The target is the PA2169 family four-helix-bundle protein from Sphingomonadales.

Target sequence: MSDENVAILNTLLSTTIDSVNGYENSAKELKSEKLREIFRQRADQRQQVVQKLREEVRRLGGDPSDSGSLLGKAHHVWEDLKGAITGHDEKAIINQVESAEDYIKGKYETALENSSGETRQVIETAYQSVREGHDQISQLKHGMETPS

Starting binder sequence: SYKELYKIDKQYESIVKKYNPDLDKLKKLLEDYIDKIGETDDEDELSDFFDEKYDELFPDDDNEEFEKEVKDLAKSLFRMIYFN

Predicted starting complex, target first:
Amino acid sequence: MSDENVAILNTLLSTTIDSVNGYENSAKELKSEKLREIFRQRADQRQQVVQKLREEVRRLGGDPSDSGSLLGKAHHVWEDLKGAITGHDEKAIINQVESAEDYIKGKYETALENSSGETRQVIETAYQSVREGHDQISQLKHGMETPS
Amino acid sequence: SYKELYKIDKQYESIVKKYNPDLDKLKKLLEDYIDKIGETDDEDELSDFFDEKYDELFPDDDNEEFEKEVKDLAKSLFRMIYFN
């Protein structure tokens, strides 16, 4: 019970740290100051989620993870190798971020299925914040796809 | 690219559930391998690097299936990075 919830929380924690890093790195590459500010605000919001997850891990007597996931590291290496070739197109950046948002949203949905007690309530609150960010990025993507 | 990450994530979770390994050692092995992918695309060099690091981190290994499944995961990471 406690060990299972700690493992679930640490998986989410690492994934959410990846999301913070992803937003911060993408903000640096965006040319639009409006988009950069939106991404910095999302990074800050995700950092707040990170802190809430860390608090819950500590409440359960676990050691909270302080680094991103292996998969986030792999994706970062992929981005570095491909970024010099694919360029700095803002549509491409938004598409990548929207895909990352689908991924993290799915991780939270799995965590809700497998968690229990007060920990599940913490994860549900975090999930609502993740959904809000996901929906904002989805709106940005669709706004860029249609001329208007 | 996130479809491939999701598949790799499930592969990792399966290995952890099936073998219950030392997670710090597994993470170290895969992190070092990912760093090596960033330095070279030579599959023979990467395979030799994996074998050396695996033996360093799991020196009392009596589970050939675990080593094979972790190496398959490492190869999946390489393919994701260089062929996606």

Every structure and binding outcome described here comes from computation, and none has been measured experimentally.

The first trial makes the mutation Y82R, and the modelled interface improves. Tyr82, on the binder's fourth helix, rests against target Leu81, and arginine keeps that contact, as its long aliphatic stem allows. Elsewhere, binder Lys27 gains a hydrogen bond to the backbone of target Gly68, so the benefit may be indirect. This design becomes the baseline, the best so far, on which further mutations are made.

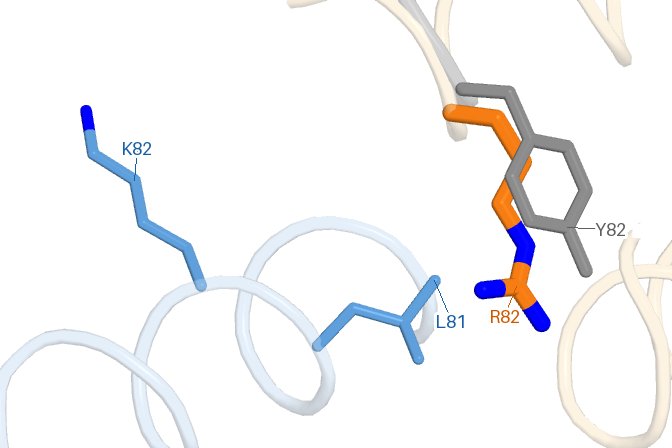
Y82R beside target Leu81 and Lys82, with the old side chain gray, the new one orange and target residues blue. Dashes in these pictures mark polar contacts in a single prediction; the description keeps to bonds found in a majority of the models.

Trial 2, Y6N/D9E, is predicted to diminish binding. On the binder's first helix, Tyr6 lies against target Tyr103, while Asp9 touches target Leu71 and forms a salt bridge with Lys107. The variant docks differently: Asn6 has no lasting partner, and Glu9 hydrogen-bonds to target Trp78 but sits near the like charge of Glu79. Either mutation could be responsible, and both are dropped.

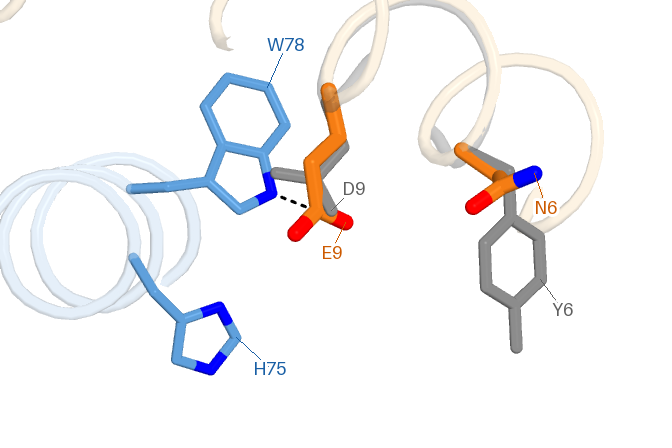
Y6N/D9E near target His75 and Trp78, with the old binder laid onto the new pose.

With L5A in trial 3, predicted binding is about the same. Alanine still reaches target Leu71, as the first-helix leucine did. Binder Tyr2 loses target His75 and Ala100, while Asp9 gains a hydrogen bond to target Tyr103 and Met80 meets target Leu71. These shifts may cancel, and the baseline keeps Leu5.

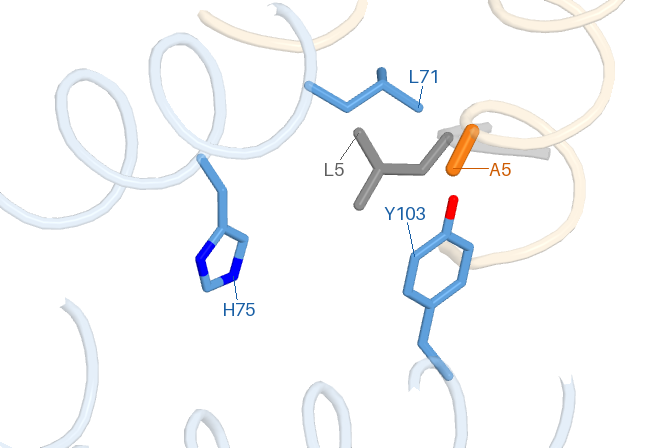
L5A with target Leu71, His75 and Tyr103.

Trial 4 introduces K7E/M80F and leaves the modelled interface roughly as good as before. Binder position 7 has no steady target contact with either charge. On the fourth helix, Phe80 trades methionine's contact with target Ala74 for His75 and Trp78, and binder Asn84 also reaches that tryptophan. The new aromatic contacts bring no clear net benefit, and neither mutation is retained.

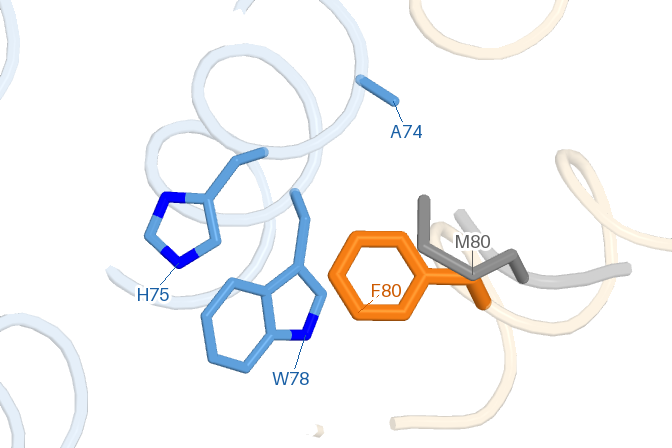
M80F with target Ala74, His75 and Trp78.

In trial 5, L77F/M80F is predicted to boost binding. Binder Leu77, also on the fourth helix, only grazes target Ala74, whereas phenylalanine settles against both Ala74 and Leu70. Phe80 now spans target Ala74, His75 and Trp78, although binder Tyr2 loses a hydrogen bond to His75. Since M80F brought no gain in the previous pairing, a reasonable inference is that Phe77 fills underused hydrophobic space, alone or in concert with Phe80. Both join the baseline.

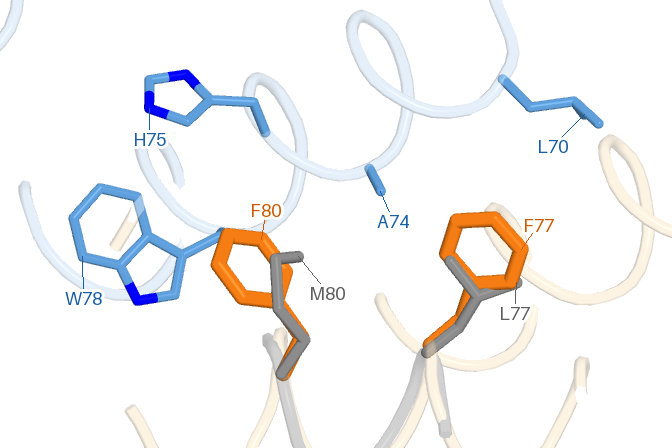
L77F/M80F with target Leu70, Ala74, His75 and Trp78.

Trial 6 tests S1W/I34Q, and the modelled interface deteriorates sharply. In the baseline, the binder's terminal Ser1 touches target Trp78, and second-helix Ile34 fits against target Lys73, Ala74 and Val77. The variant cannot be placed reliably, so its contacts are unknown. A polar amide may suit this largely nonpolar patch poorly, but the bulky tryptophan could also interfere. The pair is discarded.

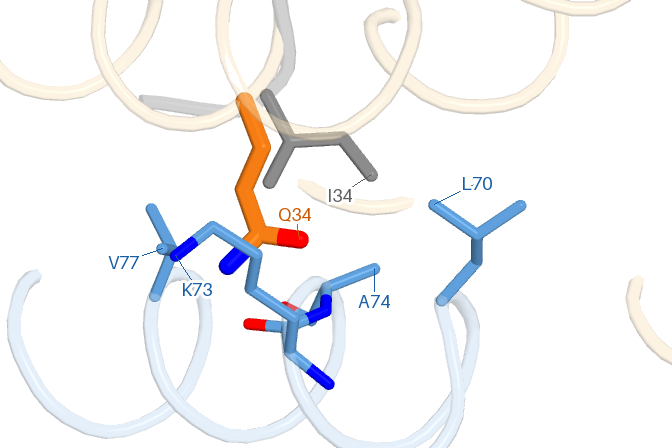
I34Q, laid onto the earlier pose, with target Leu70, Lys73, Ala74 and Val77.

I37V, in trial 7, makes little difference to predicted binding. Neither side chain at this second-helix position holds a contact with the target, which probably explains why losing one carbon is tolerated. Binder Ile81 slips away from target Trp78 without evident cost. Ile37 stays.

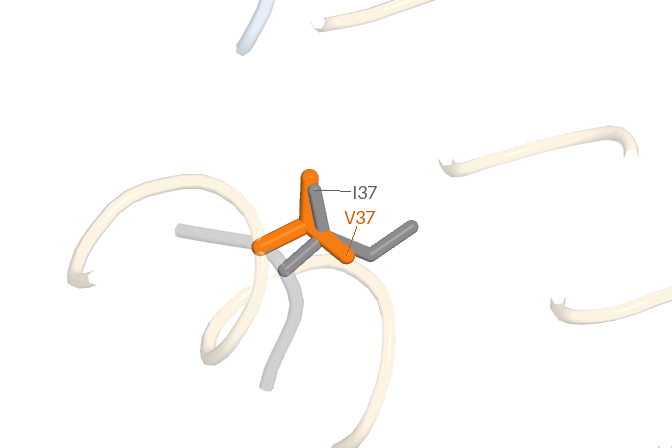
I37V, with no target residue close enough to draw.

Trial 8 takes K7E alone, and predicted binding holds steady. Again, this first-helix position has no lasting partner. Binder Ile8 and Phe77 pick up target Leu71 and Tyr2 picks up Asp102, while Tyr2 and Leu5 lose target His75. Contacts can evidently reshuffle without a net gain, and the baseline is unchanged.

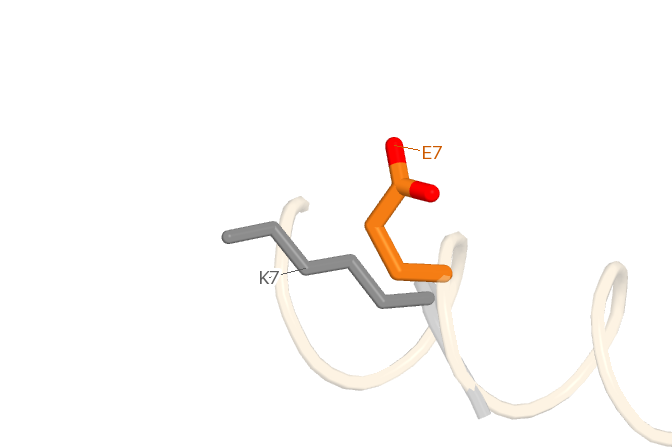
K7E, with no target residue near enough to show.

For L5H/E31Y in trial 9, the modelled interface deteriorates severely. Binder Leu5 had covered target Leu71 and His75, and second-helix Glu31 had lain along target Leu70 and Lys73. No trustworthy arrangement emerges for the variant. Histidine brings polarity to a site that accepts leucine or alanine, and tyrosine swaps a flexible acid beside a lysine for a large ring. Either could be disruptive, and neither is kept.

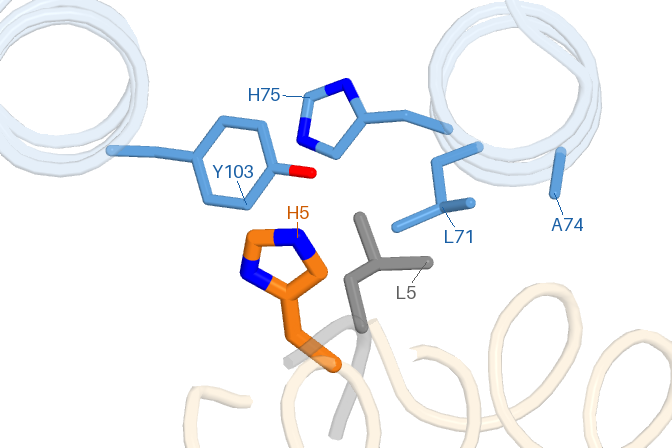
L5H, laid onto the earlier pose, with target Leu71, Ala74, His75 and Tyr103.

Trial 10 combines Y2W/E13I, with no appreciable change in predicted binding. On the first helix, Trp2 keeps tyrosine's contacts with target His75, Ala100 and Tyr103, extends to Leu71 and Ser99, and hydrogen-bonds to His75. Binder Ile8 and Phe77 also gain target Leu71. Ile13, however, gives up glutamate's salt bridge with target Lys107. Gain and loss may offset each other, or both may be minor. The baseline stands.

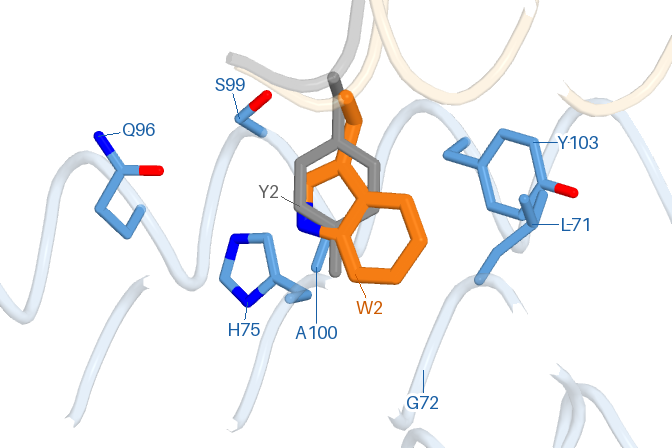
Y2W among target residues including Leu71, His75, Ser99, Ala100 and Tyr103.

The same positions change in trial 11, Y2K/E13M, which is predicted to diminish binding greatly. The binder adopts another orientation, in which Lys2 holds none of tyrosine's contacts and Met13 meets target Ala74 instead of pairing with Lys107. That salt bridge was also absent in the previous trial, so suspicion falls on losing the ring at position 2, though methionine may contribute. Both mutations are set aside.

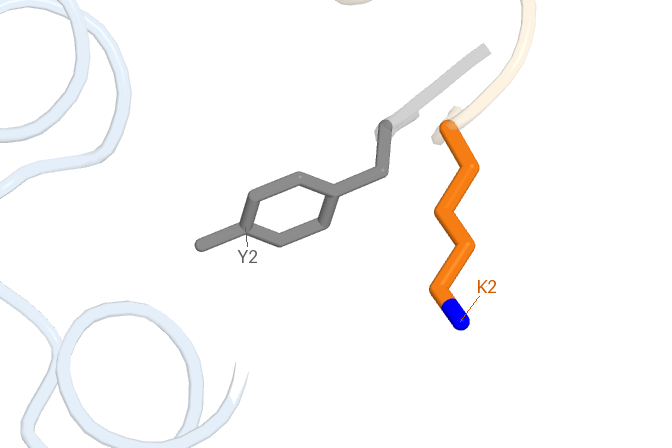
Y2K, with the old binder laid onto the new pose and no target residue close enough to draw.

Trial 12 makes Y12F/F77L, and the modelled interface deteriorates markedly. First-helix Tyr12 and fourth-helix Phe77 both lean on target Leu70, with Phe77 also covering Ala74. The variant's placement is too uncertain to read contacts from. Earlier designs docked with Leu77, so the smaller side chain alone is an incomplete explanation; loss of the tyrosine hydroxyl, or the combination, may matter. Both aromatics stay as they were.

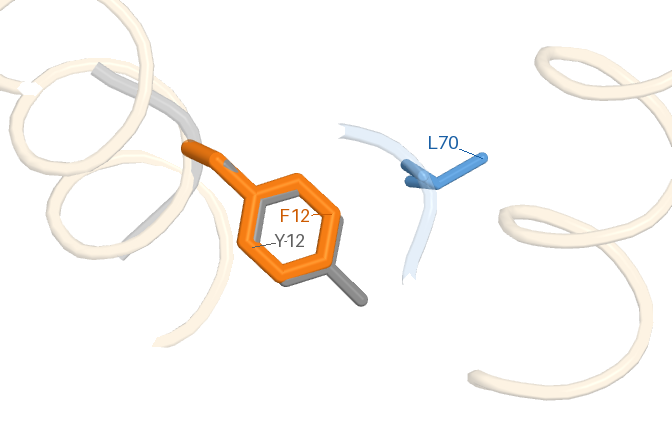
Y12F, laid onto the earlier pose, beside target Leu70.

A steep fall in predicted binding follows L5Q/E13K in trial 13. With no dependable model of the complex, the explanation rests on the old contacts. Glutamine would put a polar group where binder Leu5 meets target Leu71 and His75, and Lys13 would replace attraction to target Lys107 with repulsion. Their effects cannot be separated, and neither carries forward.

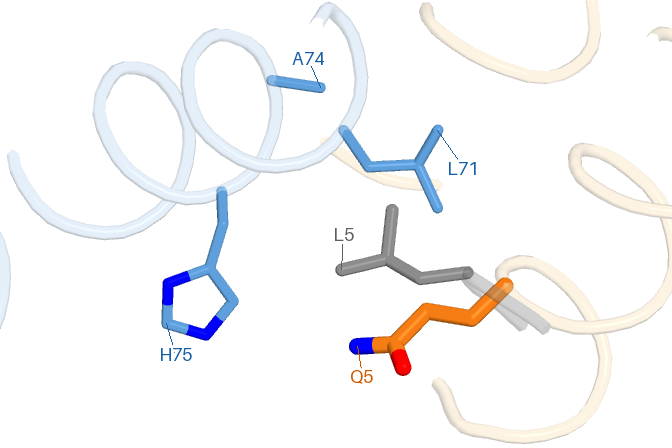
L5Q, laid onto the earlier pose, with target Leu71, Ala74 and His75.

Trial 14, Y6F/F77R, is predicted to diminish binding drastically. Binder Tyr6 both touches target Tyr103 and hydrogen-bonds to its backbone, and phenylalanine has no hydroxyl for such a bond. Arg77 would bring a charge to the nonpolar surface of target Leu70 and Ala74. Both are plausible causes, but the variant finds no convincing docking arrangement to inspect. The baseline remains.

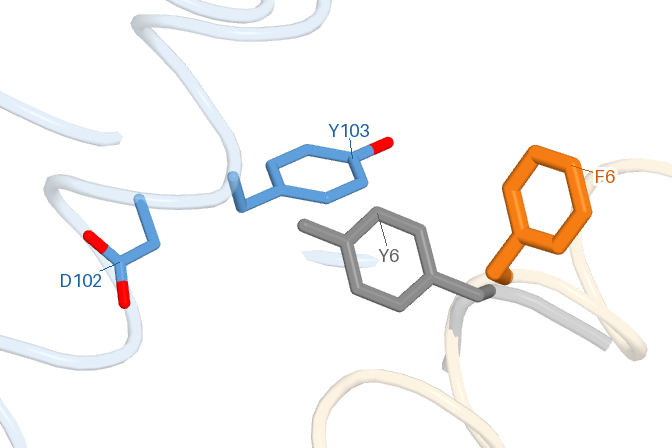
Y6F, laid onto the earlier pose, with target Asp102 and Tyr103.

With L5M/F58L in trial 15, the modelled interface improves. Binder Met5 retains target Leu71 and His75 and adds Tyr103, perhaps because an unbranched nonpolar chain reaches farther. Neighbouring Tyr6 gains target Gly106 and Lys107, Tyr2 exchanges target His75 and Ala100 for Asp102, and Asp9 leaves target Leu71. Binder position 58 lies in a loop with no steady target contact before or after. Met5 offers the more direct explanation, but an indirect effect of Leu58 cannot be excluded. Both enter the baseline.

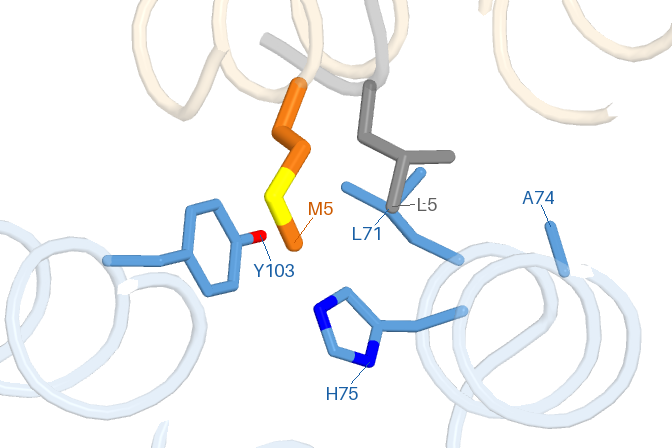
L5M with target Leu71, Ala74, His75 and Tyr103.

In trial 16, Y6D/F77I, the modelled interface deteriorates. Binder Tyr6 had stretched across target Tyr103, Gly106 and Lys107, hydrogen-bonding to the backbones of Tyr103 and Lys107; the short aspartate only brushes Tyr103. Ile77 just skims target Ala74, where phenylalanine covered it along with Leu70 and Leu71. Both replacements appear too small to maintain the fit, and neither is adopted.

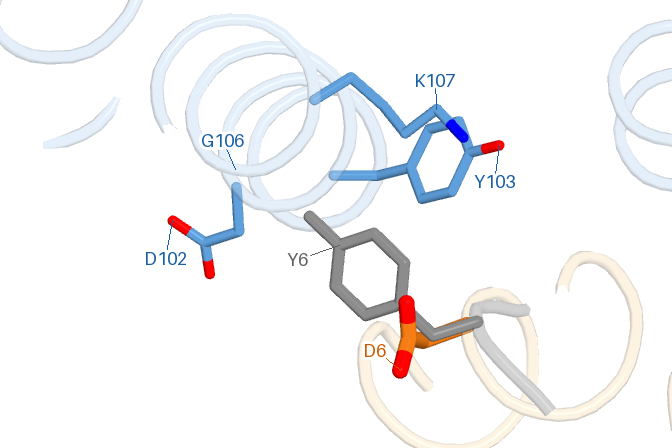
Y6D with target Asp102, Tyr103, Gly106 and Lys107.

Trial 17 applies Y12D/D35A and is predicted to diminish binding substantially. Asp12 puts a charge in place of the binder ring that meets target Leu70, while Ala35 removes the second helix's salt bridge with target Lys73. The variant has no reliable placement, and either loss could account for that. The pair is dropped.

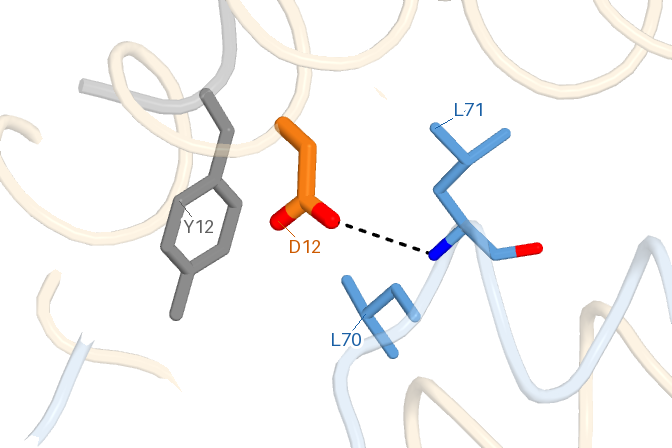
Y12D near target Leu70 and Leu71.

The best design overall comes from trial 15 and carries L5M/F58L/L77F/M80F/Y82R. It is predicted to bind far better than the starting design, with a confidently modelled interface.

Final binder sequence: SYKEMYKIDKQYESIVKKYNPDLDKLKKLLEDYIDKIGETDDEDELSDFFDEKYDELLPDDDNEEFEKEVKDLAKSFFRFIRFN

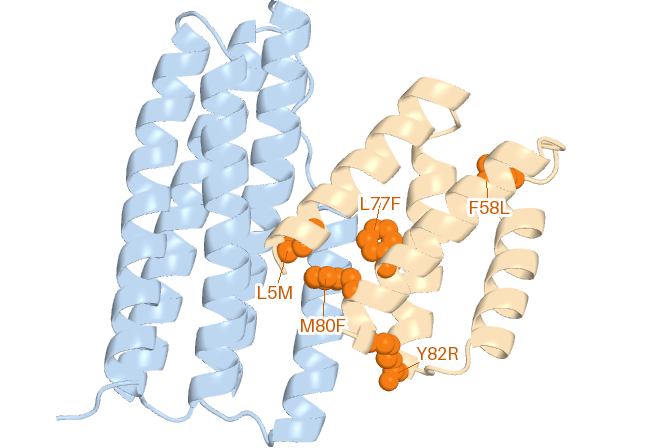
The final complex, with the target pale blue, the binder pale orange and side chains that differ from the start as orange spheres.

For this target, the predictions favor broad nonpolar coverage of the helix bearing Leu70, Leu71, Ala74 and Val77. Binder Tyr12, Leu30, Ile34, Phe77 and Ile81 supply much of it, with the larger phenylalanine apparently preferable to leucine or isoleucine at 77. Phe80 extends coverage to target His75, and Arg82 suits the contact with target Leu81. Binder position 5 appears to want a nonpolar side chain, with methionine linking target Leu71 to Tyr103.

Around target Tyr103, the predictions favor an aromatic ring at binder position 2 and tyrosine at 6, whose hydroxyl can reach the target backbone. They also favor keeping binder Asp9 and Asp35 opposite target Lys107 and Lys73, while positions 7 and 37 tolerate the changes tried. Best avoided are polar or charged replacements at binder positions 5, 34 and 77, loss of the ring at 2, replacement of Tyr6 or Tyr12, and a positive charge at 13. Each of these warnings comes from paired mutations, so the individual blame remains an inference.